Mutating a minibinder against Youngiibacter shikimate kinase

An arginine stands out on this face of shikimate kinase from Youngiibacter, offering a binder both a positive charge and a long side chain to lie against. The rest of the site is largely helical and nonpolar. Our starting design is a minibinder of 73 residues.

Target sequence: MRIFIVGMPGSGKTTLGRLLAAATGMRAVDTDRLITEKYGKTPSRIITEEGEKTFRELERETLDEVLKMDDLIISTGGGFPIFGGNMDRMLEDSHVIYIKTSIDVLWKRLKHDKTRPLSNSHDKLRKLYSERKPFYERAGIIIDGSLDSRANLAKALEKVSVLGIVKKSQ

Starting binder sequence: MSPAVLTFAATAEGMYKFLKMRGLKPSELEKAQGRVDAFLDKFARDVRGDPLSERQVAAIRDSTRRRAARLAQ

Here is the predicted structure of the unmutated complex.
């Protein structure tokens, strides 16, 4: 079983991913962390120094890698589902959880975070939100990101414990 | 019942339902029970505002152990 966690920067994807993995016995990974460990640079540095196109190609390669793994919970970078047809590939053979969080809550969590160059102002965050929401809303599971992390875990477990038939691997 | 206790009870129930959905073999259920117990201990320490008592933790651990035993049948 593979479960992707998607949502805007500041939605709490990595925290939920770690908690859900601990509760289910599945392994947790984070796509931005995998890229940082493999490439030696943070996503913000890659985007700044080498360009956004290069970073999106690294995300696609990371998706190729995690799709070969099983019993995995994958917390994704905010843009990961948006580019390269990645959302279609994730939905085809895995489950996807969207942490839906209001712009006001996201901004309160992020407004002093200079490590996210695409969401470091309210106007940039609002524009990203409107552009990305249609991709995130394709997720089969949607949870309320305004709740604390333990309430989010309880809700995520409720949703994943009743998952239907997973598509067969070819 | 406090919000912390309700949240924990929902979490434990969800963990039990997840194990049942996965169809784990009886030999694997004992190892899974160990992970549930470890998670319970960690969760009890990290609950905000209204921490779980030792009695509440013991009662929930016992309930999850009985649910795991039913899965092994």
């Amino acid at each position: 079983m593979r479960i992707f966690i998607v949502g805007m920067p500041g939605s709490g994807k990595t925290t939920l991913g770690r908690l859900l993995a601990a509760a289910t016995g599945m392994r947790a990974v984070d796509t931005d962390r995998l890229i940082t460990e493999k490439y030696g640079k943070t996503p913000s540095r890659i985007i700044t120094e080498e360009g956004e196109k290069t970073f999106r190609e690294l995300e696609r390669e990371t998706l190729d890698e995690v799709l070969k793994m099983d019993d995995l919970i994958i917390s994704t970078g905010g843009g990961f589902p948006i580019f390269g047809g990645n959302m279609d590939r994730m939905l085809e053979d895995s489950h996807v959880i969207y942490i839906k969080t209001s712009i006001d809550v996201l901004w309160k969590r992020l407004k002093h975070d200079k490590t996210r160059p695409l969401s470091n102002s309210h106007d940039k965050l609002r524009k990203l939100y409107s552009e990305r929401k249609p991709f995130y809303e394709r997720a089969g599971i949607i949870i309320d990101g305004s709740l604390d992390s333990r309430a989010n875990l309880a809700k995520a477990l409720e949703k994943v414990s009743v998952l239907g038939i997973v598509k067969k691997s070819q | 019942m406090s919000p912390a206790v309700l949240t924990f009870a929902a979490t434990a129930e969800g963990m039990y339902k997840f194990l049942k959905m996965r169809g784990l073999k009886p030999s694997e259920l004992e190892k899974a029970q160990g992970r549930v117990d470890a998670f319970l201990d960690k969760f009890a320490r990290d609950v905000r505002g209204d921490p779980l008592s030792e009695r509440q933790v013991a009662a929930i651990r016992d309930s999850t152990r009985r649910r795991a035993a039913r899965l092994a049948q």

All structures and binding changes here are computer predictions, not laboratory measurements. At the outset, the binder's Thr7, Phe43 and Asp46 surround that arginine, the target's Arg150. Binder helix 1 also meets the target through Thr11, Met15, Phe18, Met21 and Arg22, and helix 2 adds Phe39. Each trial mutates the best design so far, called the baseline, and is compared with it.

In trial 1, the M15F+F18K+M21F variant is predicted to bind far less tightly than the baseline. All three original residues make nonpolar contacts: Met15 with the target's Ala23 and Leu157, Phe18 with its Met1, Thr24, Val160 and Ser161, and Met21 with its Met1 and Ser161. The variant cannot be placed reliably. A charged lysine in this greasy patch is a plausible cause, though the new rings may also interfere.

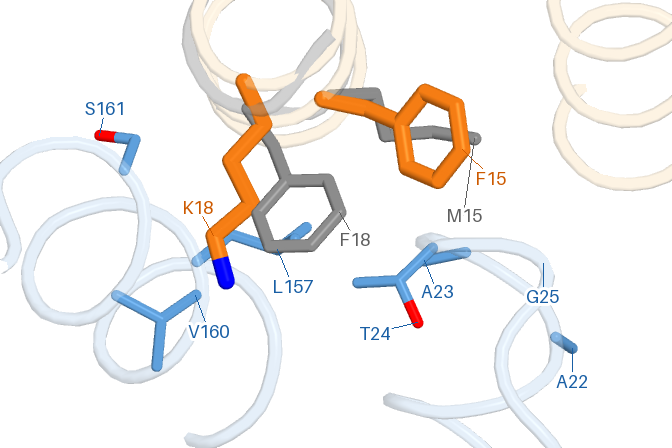
F18K and M15F laid onto the earlier pose near target Ala23, Thr24 and Leu157, with old side chains gray, new ones orange and target residues blue. In every panel, a dashed line is a polar contact in that particular model; the text follows the consensus of the predictions, so the two can differ.

The predicted verdict on R22W, trial 2, is greatly reduced binding. The binder's Arg22 forms a salt bridge with Asp71 in a target loop. Tryptophan adds bulk and removes the positive charge, which may explain why no dependable complex emerges.

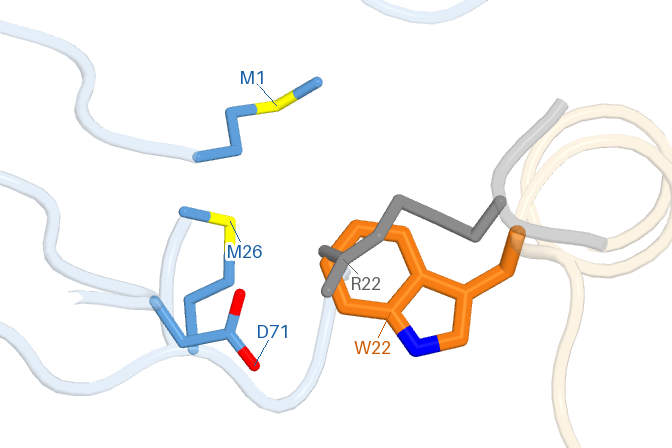
R22W overlaid on the earlier pose beside target Met1, Met26 and Asp71.

In trial 3, the binder bearing R22Y+D46Y is expected to stick far worse than the baseline. Neutral tyrosines cannot reproduce the salt bridges to the target's Asp71 and Arg150, and the binder's position becomes uncertain. The cost of each loss cannot be separated here.

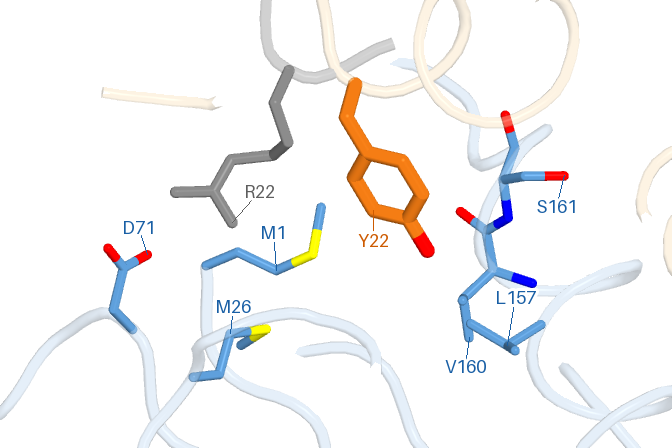
R22Y superimposed on the earlier pose near target Met1, Met26 and Asp71.

The G14A mutant of trial 4 should, by prediction, bind less avidly than the baseline. Gly14, in binder helix 1, only grazes the target's Leu157 and Ser161. Alanine rests against target Ala154 and Leu157, while Leu157 trades its contact with binder Met15 for one with Phe18. Even a methyl group seems to disturb the fit, so a new contact is not automatically a gain.

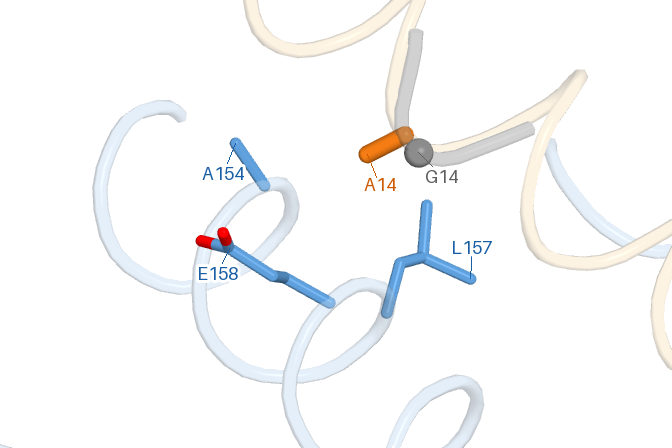
G14A beside target Ala154, Leu157 and Glu158.

In trial 5, G14I+F18Y leaves the design a much weaker binder in the prediction, with no credible bound arrangement. Isoleucine probably crowds a spot where alanine is already unfavorable. Tyrosine also brings a hydroxyl into the mostly nonpolar surroundings of binder Phe18, so either mutation could contribute.

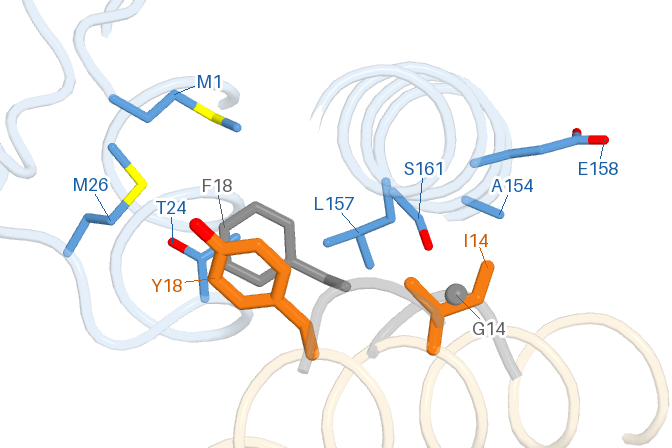
G14I and F18Y among target Met1, Thr24, Ala154 and Leu157.

Taken alone, M21H in trial 6 is predicted to bind less tightly than the baseline. The binder's Met21 lies against target Met1 and Ser161, whereas histidine hydrogen bonds to the Ser161 backbone and touches Ile165. Binder Asp46 also gains a backbone hydrogen bond with target Arg150. These additions apparently fail to compensate for methionine's flexible, nonpolar packing.

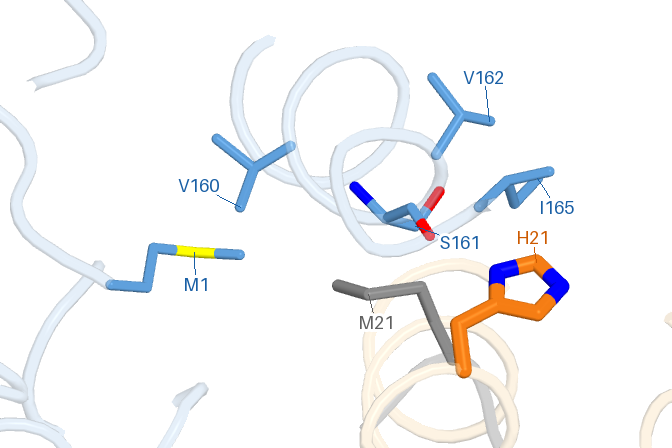
M21H near target Met1, Ser161 and Ile165.

The computed verdict on R22N, trial 7, is sharply reduced binding. Asparagine is polar, but too short and neutral to keep the salt bridge with target Asp71, and no reliable complex is found. Since small and large replacements both fare badly, arginine's charge and reach are probably what matter.

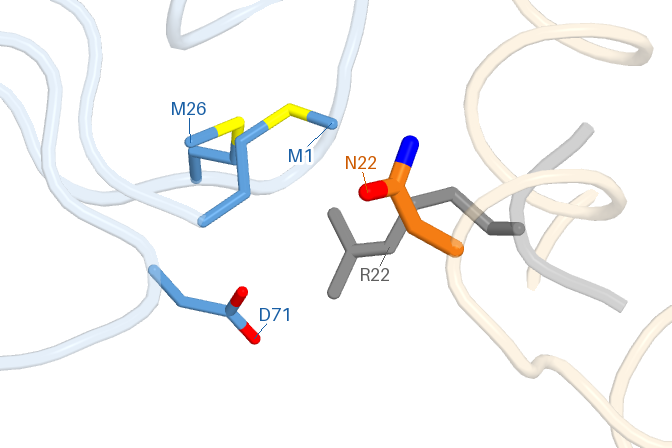
R22N laid onto the earlier pose with target Met1, Met26 and Asp71.

In trial 8, the binder bearing K17L+L19Y+L52E is predicted to stick better than the baseline. In helix 1, Leu19 has no lasting target contact, but Tyr19 hydrogen bonds to the backbone of target Ala23. Leu17 brushes target Ser161, as lysine does, and also Ile165, while position 52 in helix 3 stays off the interface. Binder Thr11 and Met15 lose their packing against target Leu153 and Leu157, respectively. The new hydrogen bond is an attractive explanation, but no variant isolates it. All three mutations enter the baseline.

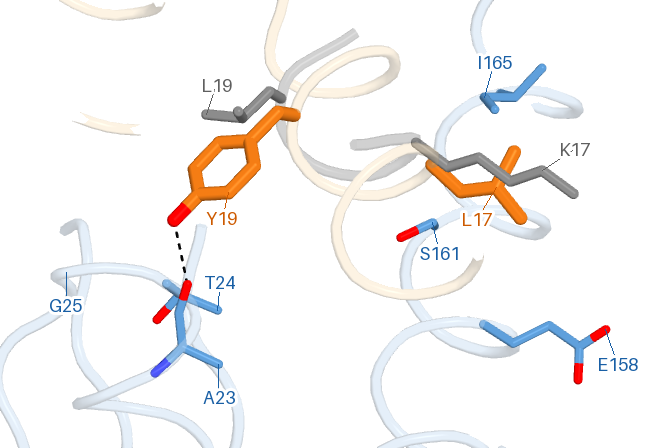
L19Y and K17L near target Ala23, Thr24, Ser161 and Ile165.

The K31P mutant of trial 9 is expected to bind more avidly than the baseline, and is carried forward. Neither lysine nor proline at this helix 2 position steadily touches the target, so contacts do not explain the gain. Proline restricts the backbone and might influence the binder's own shape.

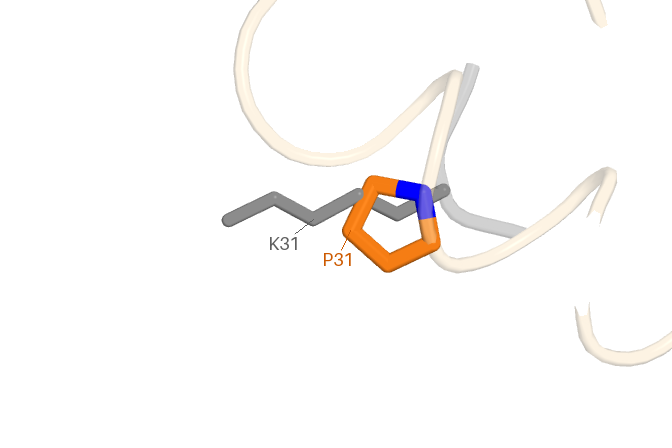
K31P, with no target residue close enough to draw.

In trial 10, G14E makes for a far weaker predicted binder. The binder's Gly14 skims target Leu157, Glu158 and Ser161, and with glutamate there the binder has no well-defined placement. Repulsion from Glu158 may contribute, but lack of room would account for alanine, isoleucine and glutamate alike.

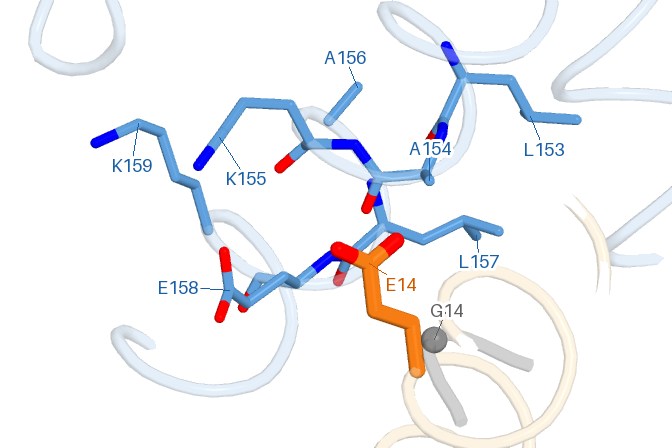
G14E overlaid on the earlier pose beside target Ala154, Leu157 and Glu158.

The K42E+A68V variant of trial 11 is modelled as binding more tightly than the baseline. In helix 2, residue 42 only lightly touches target Arg150 before and after, and residue 68 in helix 3 makes no regular target contact. Binder Phe18 gains packing with target Val160, while Met21 loses contacts with target Ile165 and Lys168. Swapping a positive charge for a negative one near an arginine should be favorable, although the valine could also play a part. Both mutations are kept.

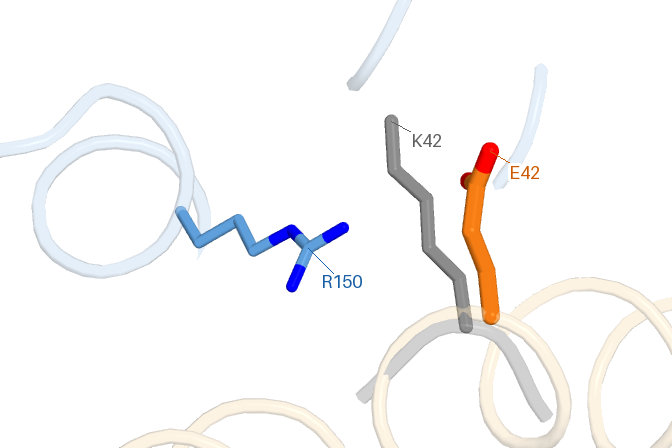
K42E beside target Arg150.

The predicted verdict on F18K, trial 12, is greatly reduced binding. In the baseline, the binder's Phe18 nestles among target Met1, Thr24, Met26, Leu157 and Val160, with a backbone hydrogen bond to Ser161. The lysine variant yields no trustworthy complex, probably because burying a charge there is costly. This mutation from trial 1 is therefore damaging even without its partners.

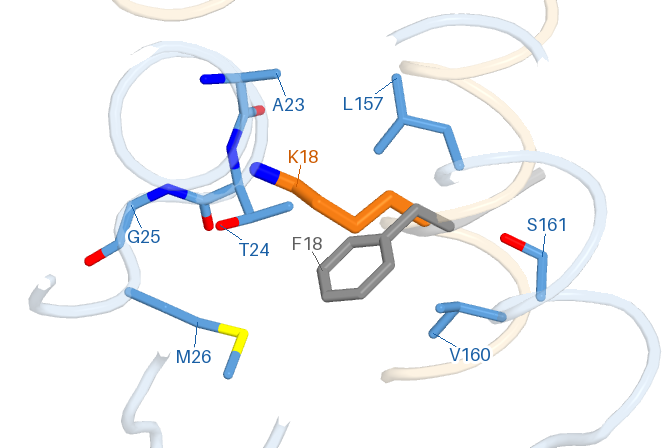
F18K superimposed on the earlier pose among target Thr24, Met26, Leu157 and Val160.

In trial 13, the binder bearing F18T is expected to stick much worse than the baseline. Of the ring's target partners, threonine keeps only Thr24. Binder Tyr19 and Arg22 also pick up contacts with Thr24, and Leu17 with target Ser161, without rescuing the design. Being uncharged seems insufficient at position 18, where the side chain must also fill the space.

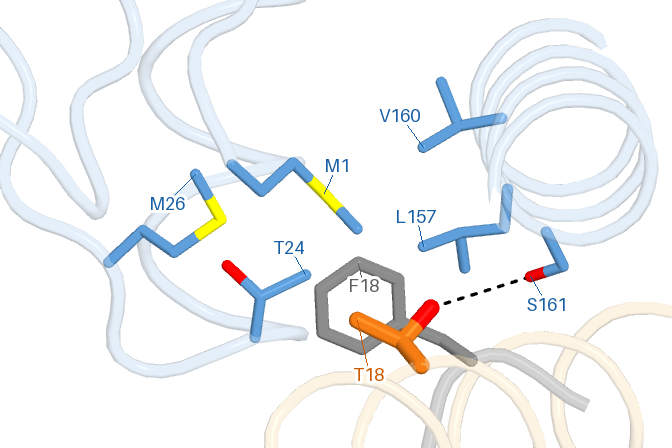
F18T among target Met1, Thr24, Met26 and Val160.

The M15I mutant of trial 14 is predicted to bind far less avidly than the baseline. The binder's Met15 rests on target Ala23, whereas isoleucine merely grazes Leu157. Binder Met21 regains target Ile165 and Lys168, but Phe18 loses Met1, Leu157 and Val160. Isoleucine branches close to the backbone and may shift helix 1 enough to unseat the ring, despite being hydrophobic like methionine.

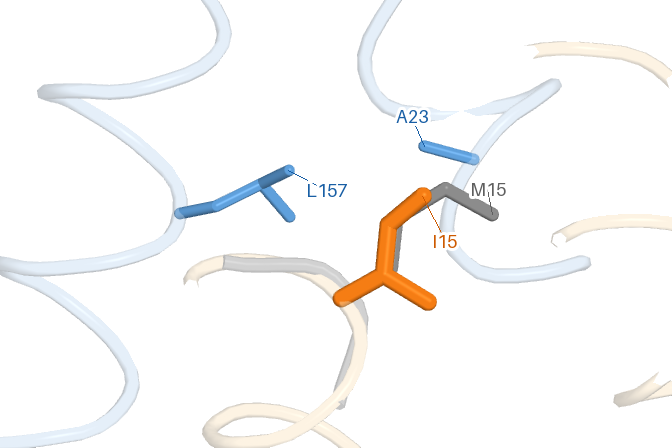
M15I near target Ala23 and Leu157.

In trial 15, T7L+F18L+F39Y leaves a much weaker binder by prediction, with no reliable placement. In the baseline, binder Thr7 touches target Arg150, Phe18 fills its nonpolar patch, and Phe39 lies on target Ala22 and Leu153. A bulkier residue 7, a missing ring at 18 or an added hydroxyl at 39 could each spoil the fit.

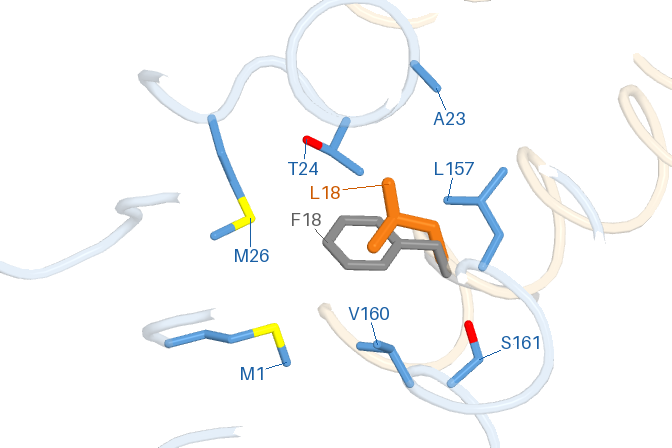
F18L laid onto the earlier pose near target Met1, Thr24, Met26 and Val160.

Taken alone, T11I in trial 16 is predicted to bind more tightly than the baseline, and is kept. In binder helix 1, Thr11 only skims target Arg150, Leu153, Ala154 and Leu157. Isoleucine packs against the first three. It keeps threonine's branched shape but is larger and wholly nonpolar, so it probably fills a gap along the target helix.

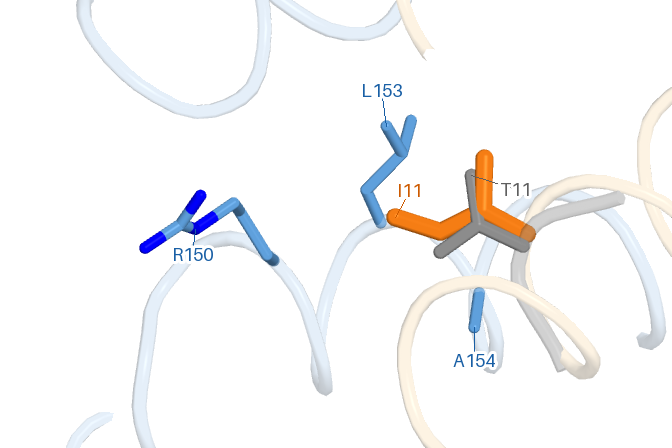
T11I against target Arg150, Leu153 and Ala154.

The best design overall carries T11I+K17L+L19Y+K31P+K42E+L52E+A68V. It is predicted to bind far better than the starting design, and its interface is modelled with confidence.

Final binder sequence: MSPAVLTFAAIAEGMYLFYKMRGLKPSELEPAQGRVDAFLDEFARDVRGDPESERQVAAIRDSTRRRVARLAQ

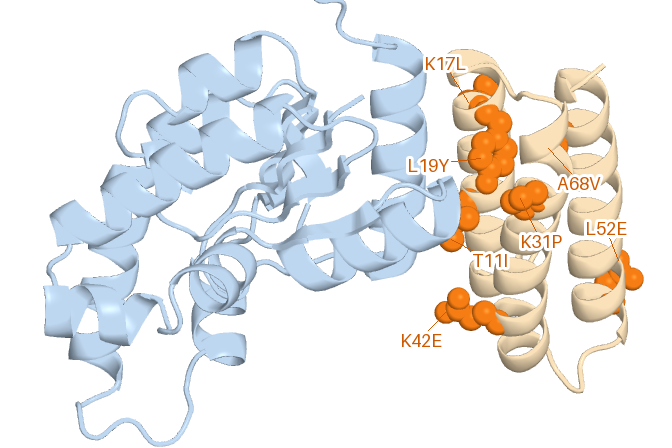
The whole final complex, with the target pale blue, the binder pale orange and side chains that differ from the start as orange spheres.

Against this target, the predictions favor a closely fitted helix 1. Binder Phe18 supplies an aromatic ring for target Met1, Thr24, Met26 and Val160, flexible methionines suit positions 15 and 21, and a branched nonpolar residue suits position 11. Binder Phe39 adds packing from helix 2. Tyr19 reaches the backbone of target Ala23, although its separate value is untested.

The predictions also favor complementary charges: binder Arg22 for target Asp71, and acidic residues near target Arg150. In the final model, binder Glu42 and Asp46 both form salt bridges with that arginine while Thr7 and Phe43 lie against it, though none of these four is tested alone. The changes to avoid in the binder are anything larger than glycine at 14, isoleucine at 15, a small or charged residue at 18, histidine at 21 and loss of the positive charge at 22.